Q: The target is a DUF1033 family protein from Streptococcus.

Target sequence: MYQVVELYGAFEPWWFLDDWKDDIIKVQHYDTFDEAMSAFKKQWTHLRVSHPFYKSRASLLAAFWDTKHQTWCDDCEESLQEYHSLALLKNWEELPEDEHQQQFERRNDPVRPLSACQLKKIG

Starting binder: QTLEEKVARGESLVAELRRLPPEDRPAFYQELVAFLKEAANESPNRLPFARLHREAMEIMDAQ

Computed backbone of the complex, before any changes:
């Protein structure tokens, strides 16, 4: 049994914190990987063209975002980036490696370490 | 441990990950992520740990 899960919240789908399901906005169930994969591809493509930024993993976990979509967090006293995310799960767990799809290991954000200036701002 | 102490430990772990040679990073990354998840689950403000996790992922992805 597979789940194609759509999430919306302040954290990417690969975190899996204890309360991660609180961000779920849509779930579709499929009997086979092929059916789930077809549905995942459709939603992935839709989110990819409707958001300027994304990061997607071969494990079929993907986050899509726009810097205009932020939410004030009173407890944090700052604005949080909102992520529209997609996950293909097997029995509500991450896919085993033999079902990973390398063509989905992609992103449009540059990969770089924080600069000294950025580290000073954090600290 | 206070929130500040946990964040400082996370920062130290990310700095260590960056210093490690690439072949030693995978095992260390797993332990770092486990710490960050536990700290985030225990804290009223999980944002600093999410930021550290993003930084750690960038280190792994850069190689």
């Amino acid at each position: 049994m597979y789940q194609v899960v759509e999430l919306y919240g302040a954290f990417e789908p690969w975190w899996f914190l204890d309360d991660w399901k609180d961000d779920i906005i849509k779930v579709q169930h499929y009997d086979t990987f092929d059916e789930a994969m077809s549905a995942f591809k459709k939603q992935w493509t839709h989110l990819r063209v409707s958001h300027p930024f994304y990061k997607s993993r071969a494990s079929l976990l993907a986050a899509f975002w726009d810097t205009k979509h932020q939410t004030w967090c009173d407890d944090c006293e700052e604005s949080l980036q909102e992520y529209h995310s997609l996950a293909l799960l097997k029995n509500w767990e991450e896919l085993p490696e033999d079902e990973h799809q390398q063509q989905f290991e992609r992103r449009n954000d540059p990969v770089r370490p924080l600069s000294a200036c950025q580290l000073k701002k954090i600290g | 441990q206070t929130l500040e102490e946990k964040v400082a430990r996370g920062e130290s772990l990310v700095a260590e990950l960056r210093r490690l040679p690439p072949e030693d990073r995978p095992a260390f990354y797993q332990e770092l992520v486990a710490f960050l998840k536990e700290a985030a689950n225990e804290s009223p403000n999980r944002l600093p740990f999410a930021r550290l996790h993003r930084e750690a992922m960038e280190i792994m992805d850069a190689q």

A: All structures and binding effects here come from computation, not measurement.

Q: In the first trial, does the binder mutation R54→Y help or hurt predicted binding?

A: It hurts. R54, on the binder's third helix, forms a salt bridge with target E12 and a hydrogen bond to the backbone of target A10. Tyrosine trades these for a hydrogen bond to target R107, apparently a poor substitute for the charge pair. The starting design remains the running best.

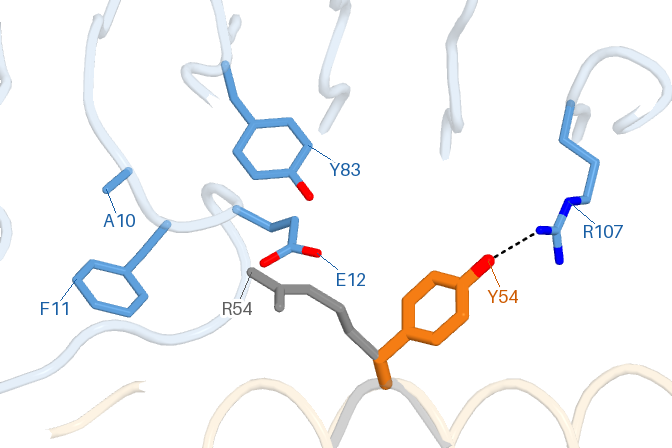
R54→Y near target A10, E12 and R107, with the old side chain gray, the new one orange and target residues blue. Throughout, dashed lines are the polar contacts of just the one model drawn; a bond that most other predictions lack is treated as absent in the text.

Q: Would I regret ordering L36→F, E55→V and A62→L together?

A: Probably; predicted binding gets worse. V55 and L62 reach target L114 and V111, but on the second helix F36 only grazes target W15, where leucine sat snugly, and binder K37 leaves target L17. The new hydrophobic contacts may not repay those losses, though no single mutation can be blamed.

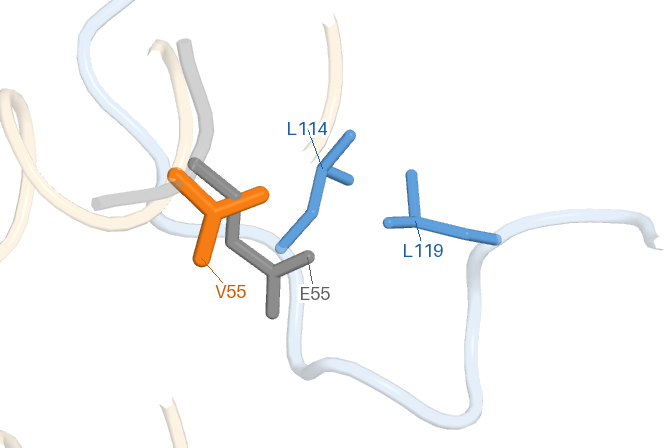
E55→V beside target L114 and L119.

Q: Is combining F49→W, R54→Q and E58→I bad news for binding?

A: Yes, very bad news in the prediction. Q54 and I58 give up the salt bridges to target E12 and R107, while W49 hardly meets the target. The binder shifts, gaining some contacts but losing those of its M57 with target W14 and its A50 with target W15.

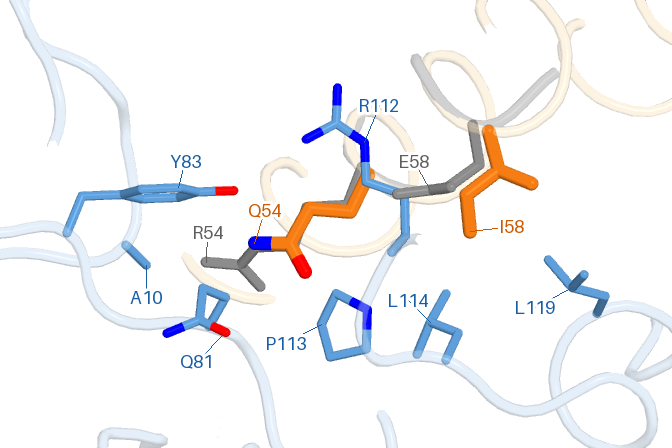
R54→Q and E58→I near target A10, Y83 and R112, with the old binder laid onto the new pose.

Q: Do F49→L and R54→D help or hurt?

A: They hurt predicted binding. Position 49 only brushes target W15 either way. Aspartate at 54 puts a negative charge beside target E12, plausibly turning attraction into repulsion, and binder D61 loses its salt bridge to target R107.

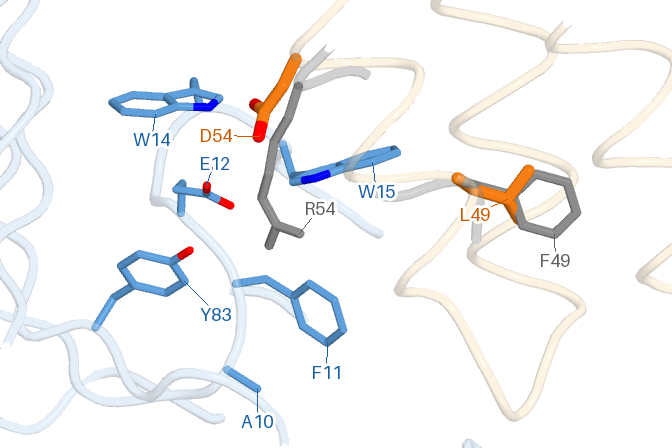
R54→D and F49→L near target E12, W14 and W15.

Q: Would I regret ordering F49→M, R51→E and R54→V?

A: Very likely; the prediction is far worse, with no reliable binding arrangement. Binder R51 and R54 normally pair with target E78 and E12. Reversing one charge and removing the other could explain it, but there are no new contacts to check.

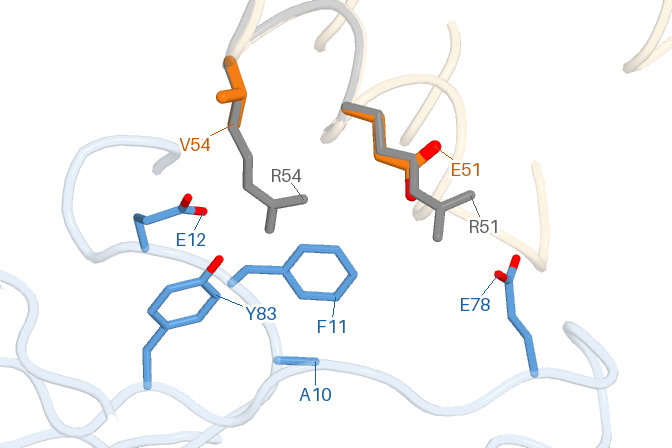
R54→V and R51→E overlaid on the earlier pose, near target E12 and E78.

Q: Is E55→I alone bad news?

A: Yes, predicted binding is far worse, and the binder cannot be placed with confidence. Its E55, on the third helix, has no lasting contact with the target, so the contacts don't explain this.

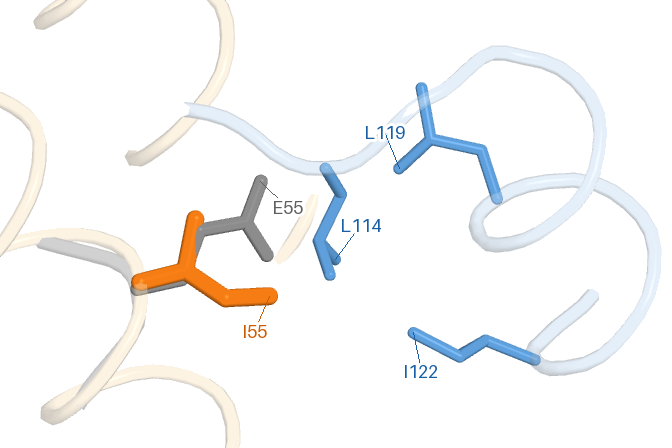
E55→I overlaid on the earlier pose, near target L114, L119 and I122.

Q: Does the set L36→E, N45→D and D61→N help or hurt?

A: It hurts badly in the prediction, leaving no dependable pose. In the running best, L36 rests on target W15, loop residue N45 meets target C76, and D61 forms salt bridges with target K55, R57 and R107. A new charge against tryptophan or the lost charge at 61 could each be costly.

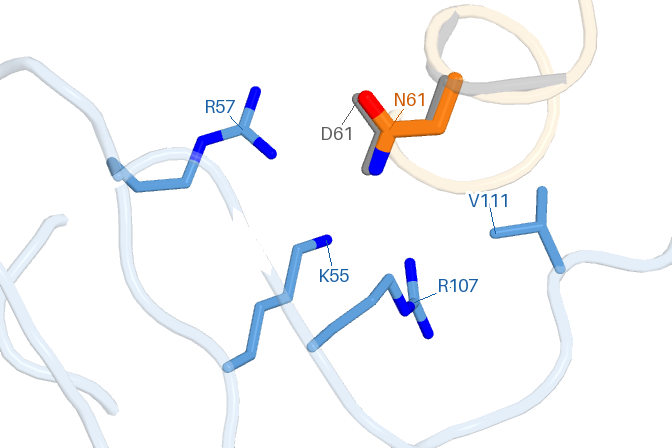
D61→N overlaid on the earlier pose, near target K55, R57 and R107.

Q: Would I regret ordering K37→R with E58→D?

A: No, predicted binding improves, and this becomes the running best. K37 lies against target W15 and L17; arginine stays on W15 and adds a hydrogen bond to its backbone. The shorter D58 keeps the salt bridge to target R107 and takes over target K55 from binder D61, despite sitting near target D109. Either mutation could be responsible.

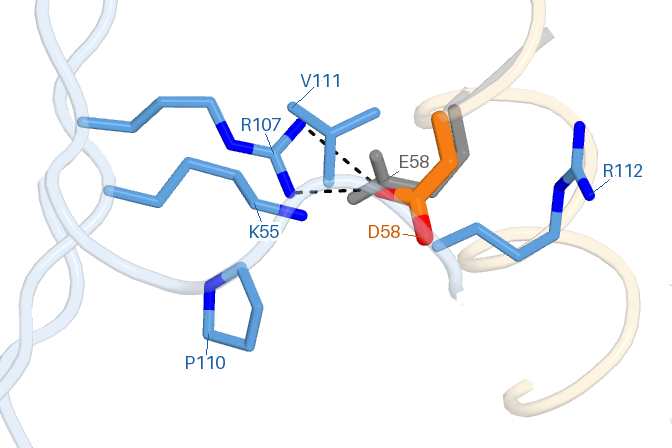
E58→D near target K55, R107 and R112.

Q: Is D58→T bad news for that design?

A: Yes, it is expected to weaken binding. Threonine touches target V111 but loses the salt bridges to target K55 and R107, although binder D61 regains K55. A branched, partly hydrophobic side chain may fit poorly among these charges. D58 stays.

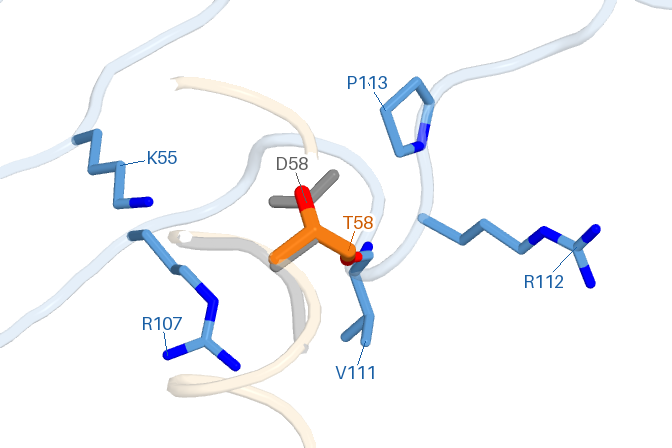
D58→T near target K55, R107 and V111.

Q: Do P44→R, R46→K and H53→M help or hurt?

A: They help predicted binding, and all three enter the running best. In the binder's loop, R44 reaches target D75, an acidic partner that proline leaves unused. K46 keeps target F11 but gives up L17 and the salt bridge to D19, while M53 replaces histidine against target W15. Binder R37 also gains a hydrogen bond to the backbone of target F16. The credit can't be divided among the mutations.

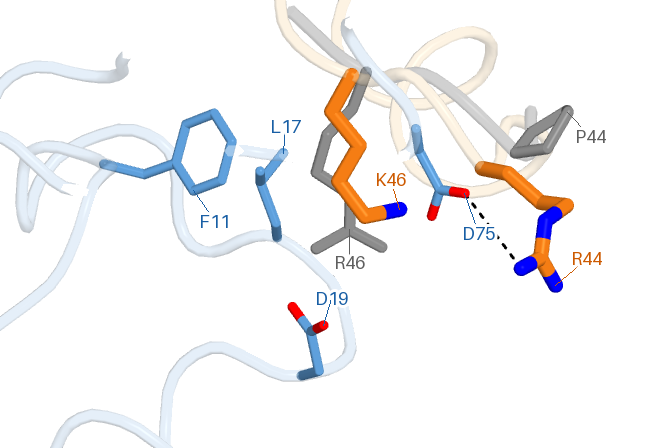
R46→K and P44→R near target F11, L17, D19 and D75.

Q: Would I regret ordering A40→G?

A: Probably; computed binding gets worse. A40, on the second helix, touches target L17 only lightly, and glycine loses even that. Binder R44 and N45 also leave target D75 and C76. Glycine may loosen the helix leading into their loop, so alanine could matter mainly for shape.

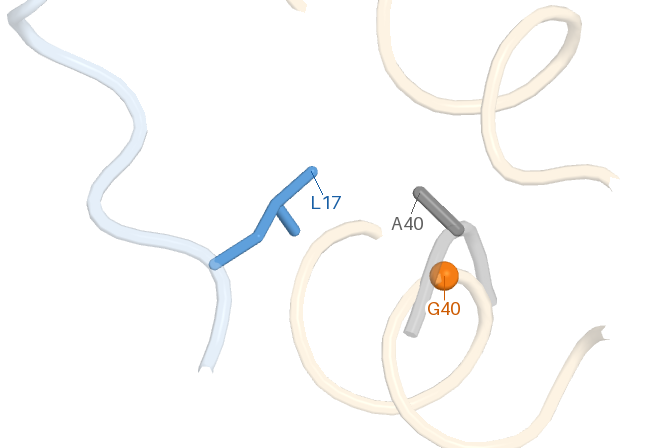
A40→G beside target L17.

Q: Is D58→N bad news?

A: No, the prediction is about the same, and D58 stays. Asparagine loses the salt bridges and only skims target K55, while binder D61 settles against target R107. Charge at 58 therefore seems dispensable. Threonine's cost may come from its shape, since asparagine closely resembles aspartate.

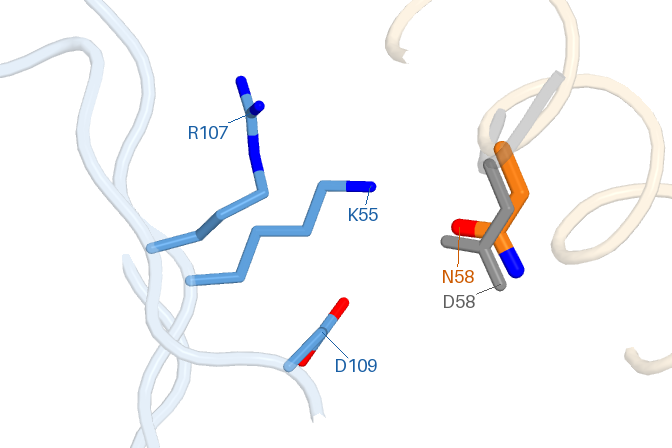
D58→N near target K55, R107 and D109.

Q: Do A40→G, R44→E and N45→K help or hurt?

A: They hurt predicted binding greatly. E44 loses arginine's contact with target D75, as one might expect between acids. K45 trades target C76 for a hydrogen bond to the D75 backbone, and binder L47 leaves target E78. Since G40 is unfavorable alone, the loop mutations probably add to its cost.

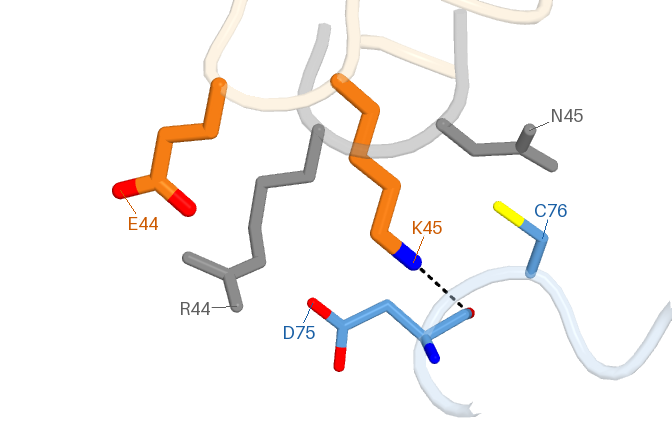
N45→K and R44→E near target D75 and C76.

Q: Would I regret ordering M57→D?

A: Probably; modelled binding weakens. The binder's M57, on the third helix, lies against target W14, W15, K55 and R57. Aspartate forms salt bridges with K55 and R57 but loses W14, and binder D61 loses its own bridge to target R57. Covering the tryptophans seems worth more than competing for a neighbor's partner.

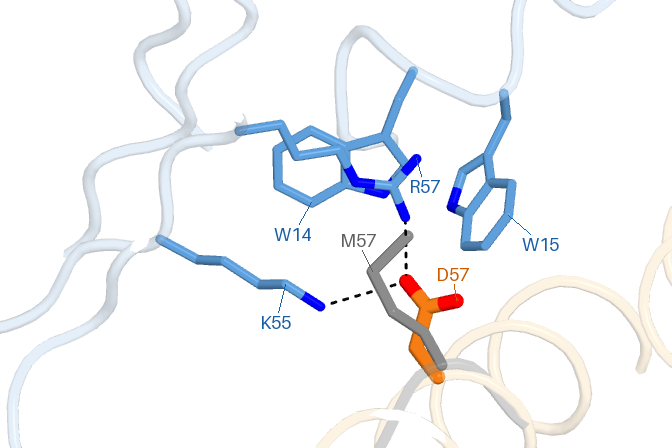
M57→D among target W14, W15, K55 and R57.

Q: Is A50→V bad news?

A: No, it is good news for predicted binding, and V50 joins the running best. Alanine here on the third helix reaches only target F11, whereas valine spans F11 and W15. Filling the space between these rings probably outweighs the contacts that binder V33 and R37 lose.

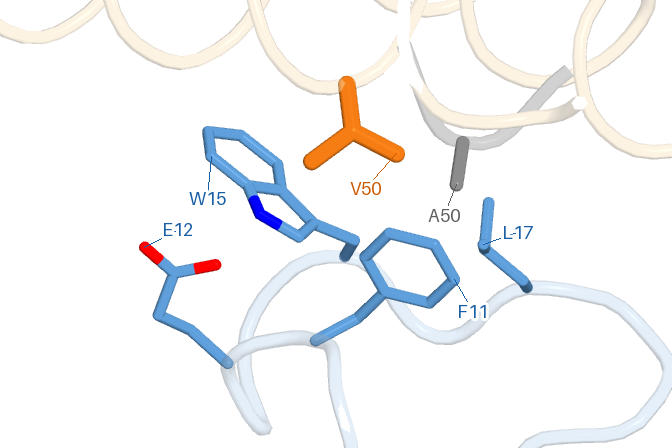
A50→V near target F11, W15 and L17.

Q: Do R44→Y, V50→Y and R54→Y help or hurt?

A: They hurt severely in the prediction, and no trustworthy pose emerges. Replacing the arginines removes salt bridges to target D75 and E12, and tyrosine may be too large for valine's space. Only R54→Y has been tried alone, and it is unfavorable.

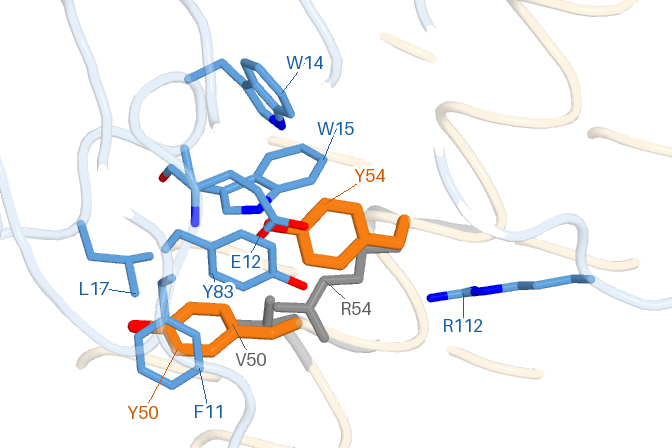
R54→Y and V50→Y overlaid on the earlier pose, near target F11, E12 and W15.

Q: Would I regret ordering R37→K, R54→E and Q63→R?

A: Probably; predicted binding declines. K37 keeps the hydrogen bond to the backbone of target W15, and the binder's terminal residue 63 stays uninvolved. The likeliest cause is E54, which sets like charges together at target E12. Binder V50 also slips off target W15.

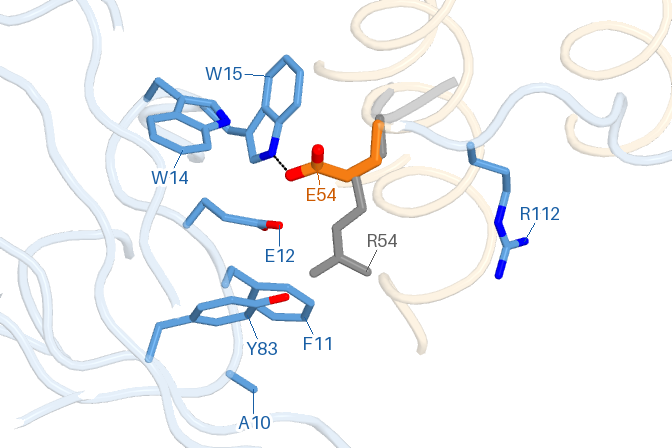
R54→E near target A10, E12 and W15.

Q: Is E55→Y with D61→E bad news?

A: Neither good nor bad; the prediction hardly moves, and neither mutation is kept. Y55 finds target L114 and I122, while E61 keeps the salt bridges to target K55 and R107 but loses R57. Gain and loss may cancel. Position 55 can apparently accept bulk, so size alone doesn't explain the isoleucine result.

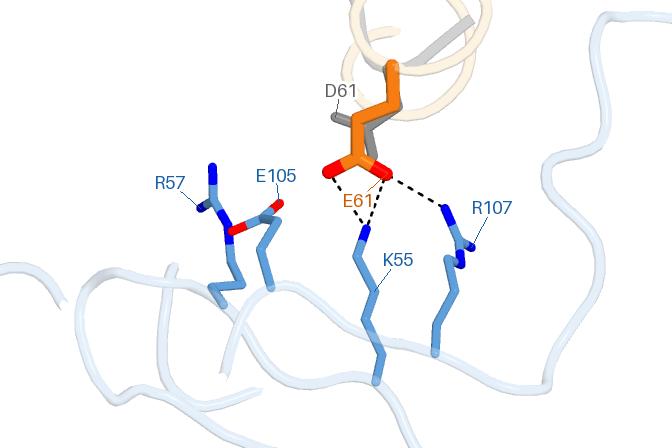
D61→E near target K55, R57, E105 and R107.

Q: Which design is best overall?

A: The one carrying K37→R, P44→R, R46→K, A50→V, H53→M and E58→D. It is predicted to bind far better than the starting design, with a confidently modelled interface.

Its sequence: QTLEEKVARGESLVAELRRLPPEDRPAFYQELVAFLREAANESRNKLPFVRLMREAMDIMDAQ

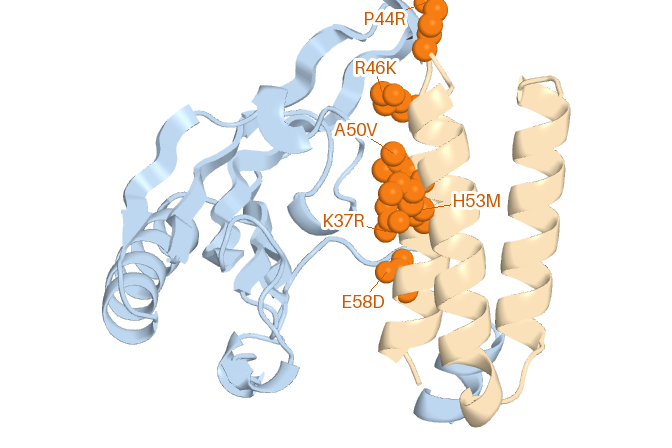
The whole final complex, with the target pale blue, the binder pale orange and side chains that differ from the start as orange spheres.

Q: What does this target want from a binder?

A: The predictions favor hydrophobic cover for the target's F11, W14 and W15, supplied by binder V50, M53 and M57. Valine beats alanine at 50, and methionine beats aspartate at 57. Nearby, binder K46 rests on target F11, A40 on L17, and L47 on C76, E78 and L80. Binder R37 and N41 add hydrogen bonds to the backbone at target W15 and D18.

Around that core, they favor matched charges. Binder R44, R51 and R54 pair with target D75, E78 and E12, and every variant replacing R54 fares worse. At the other end, an acid at binder 61 meets the target's basic K55, R57 and R107. Binder 58 suits a short polar residue: aspartate, which pairs with target R112 in the final model, or asparagine.

They argue against glycine at binder 40, isoleucine at 55 and threonine at 58. Acids facing the target's acidic residues also look unfavorable, though those appear only alongside other mutations. A new contact is no guarantee of better predicted binding, especially when it displaces one the binder already has.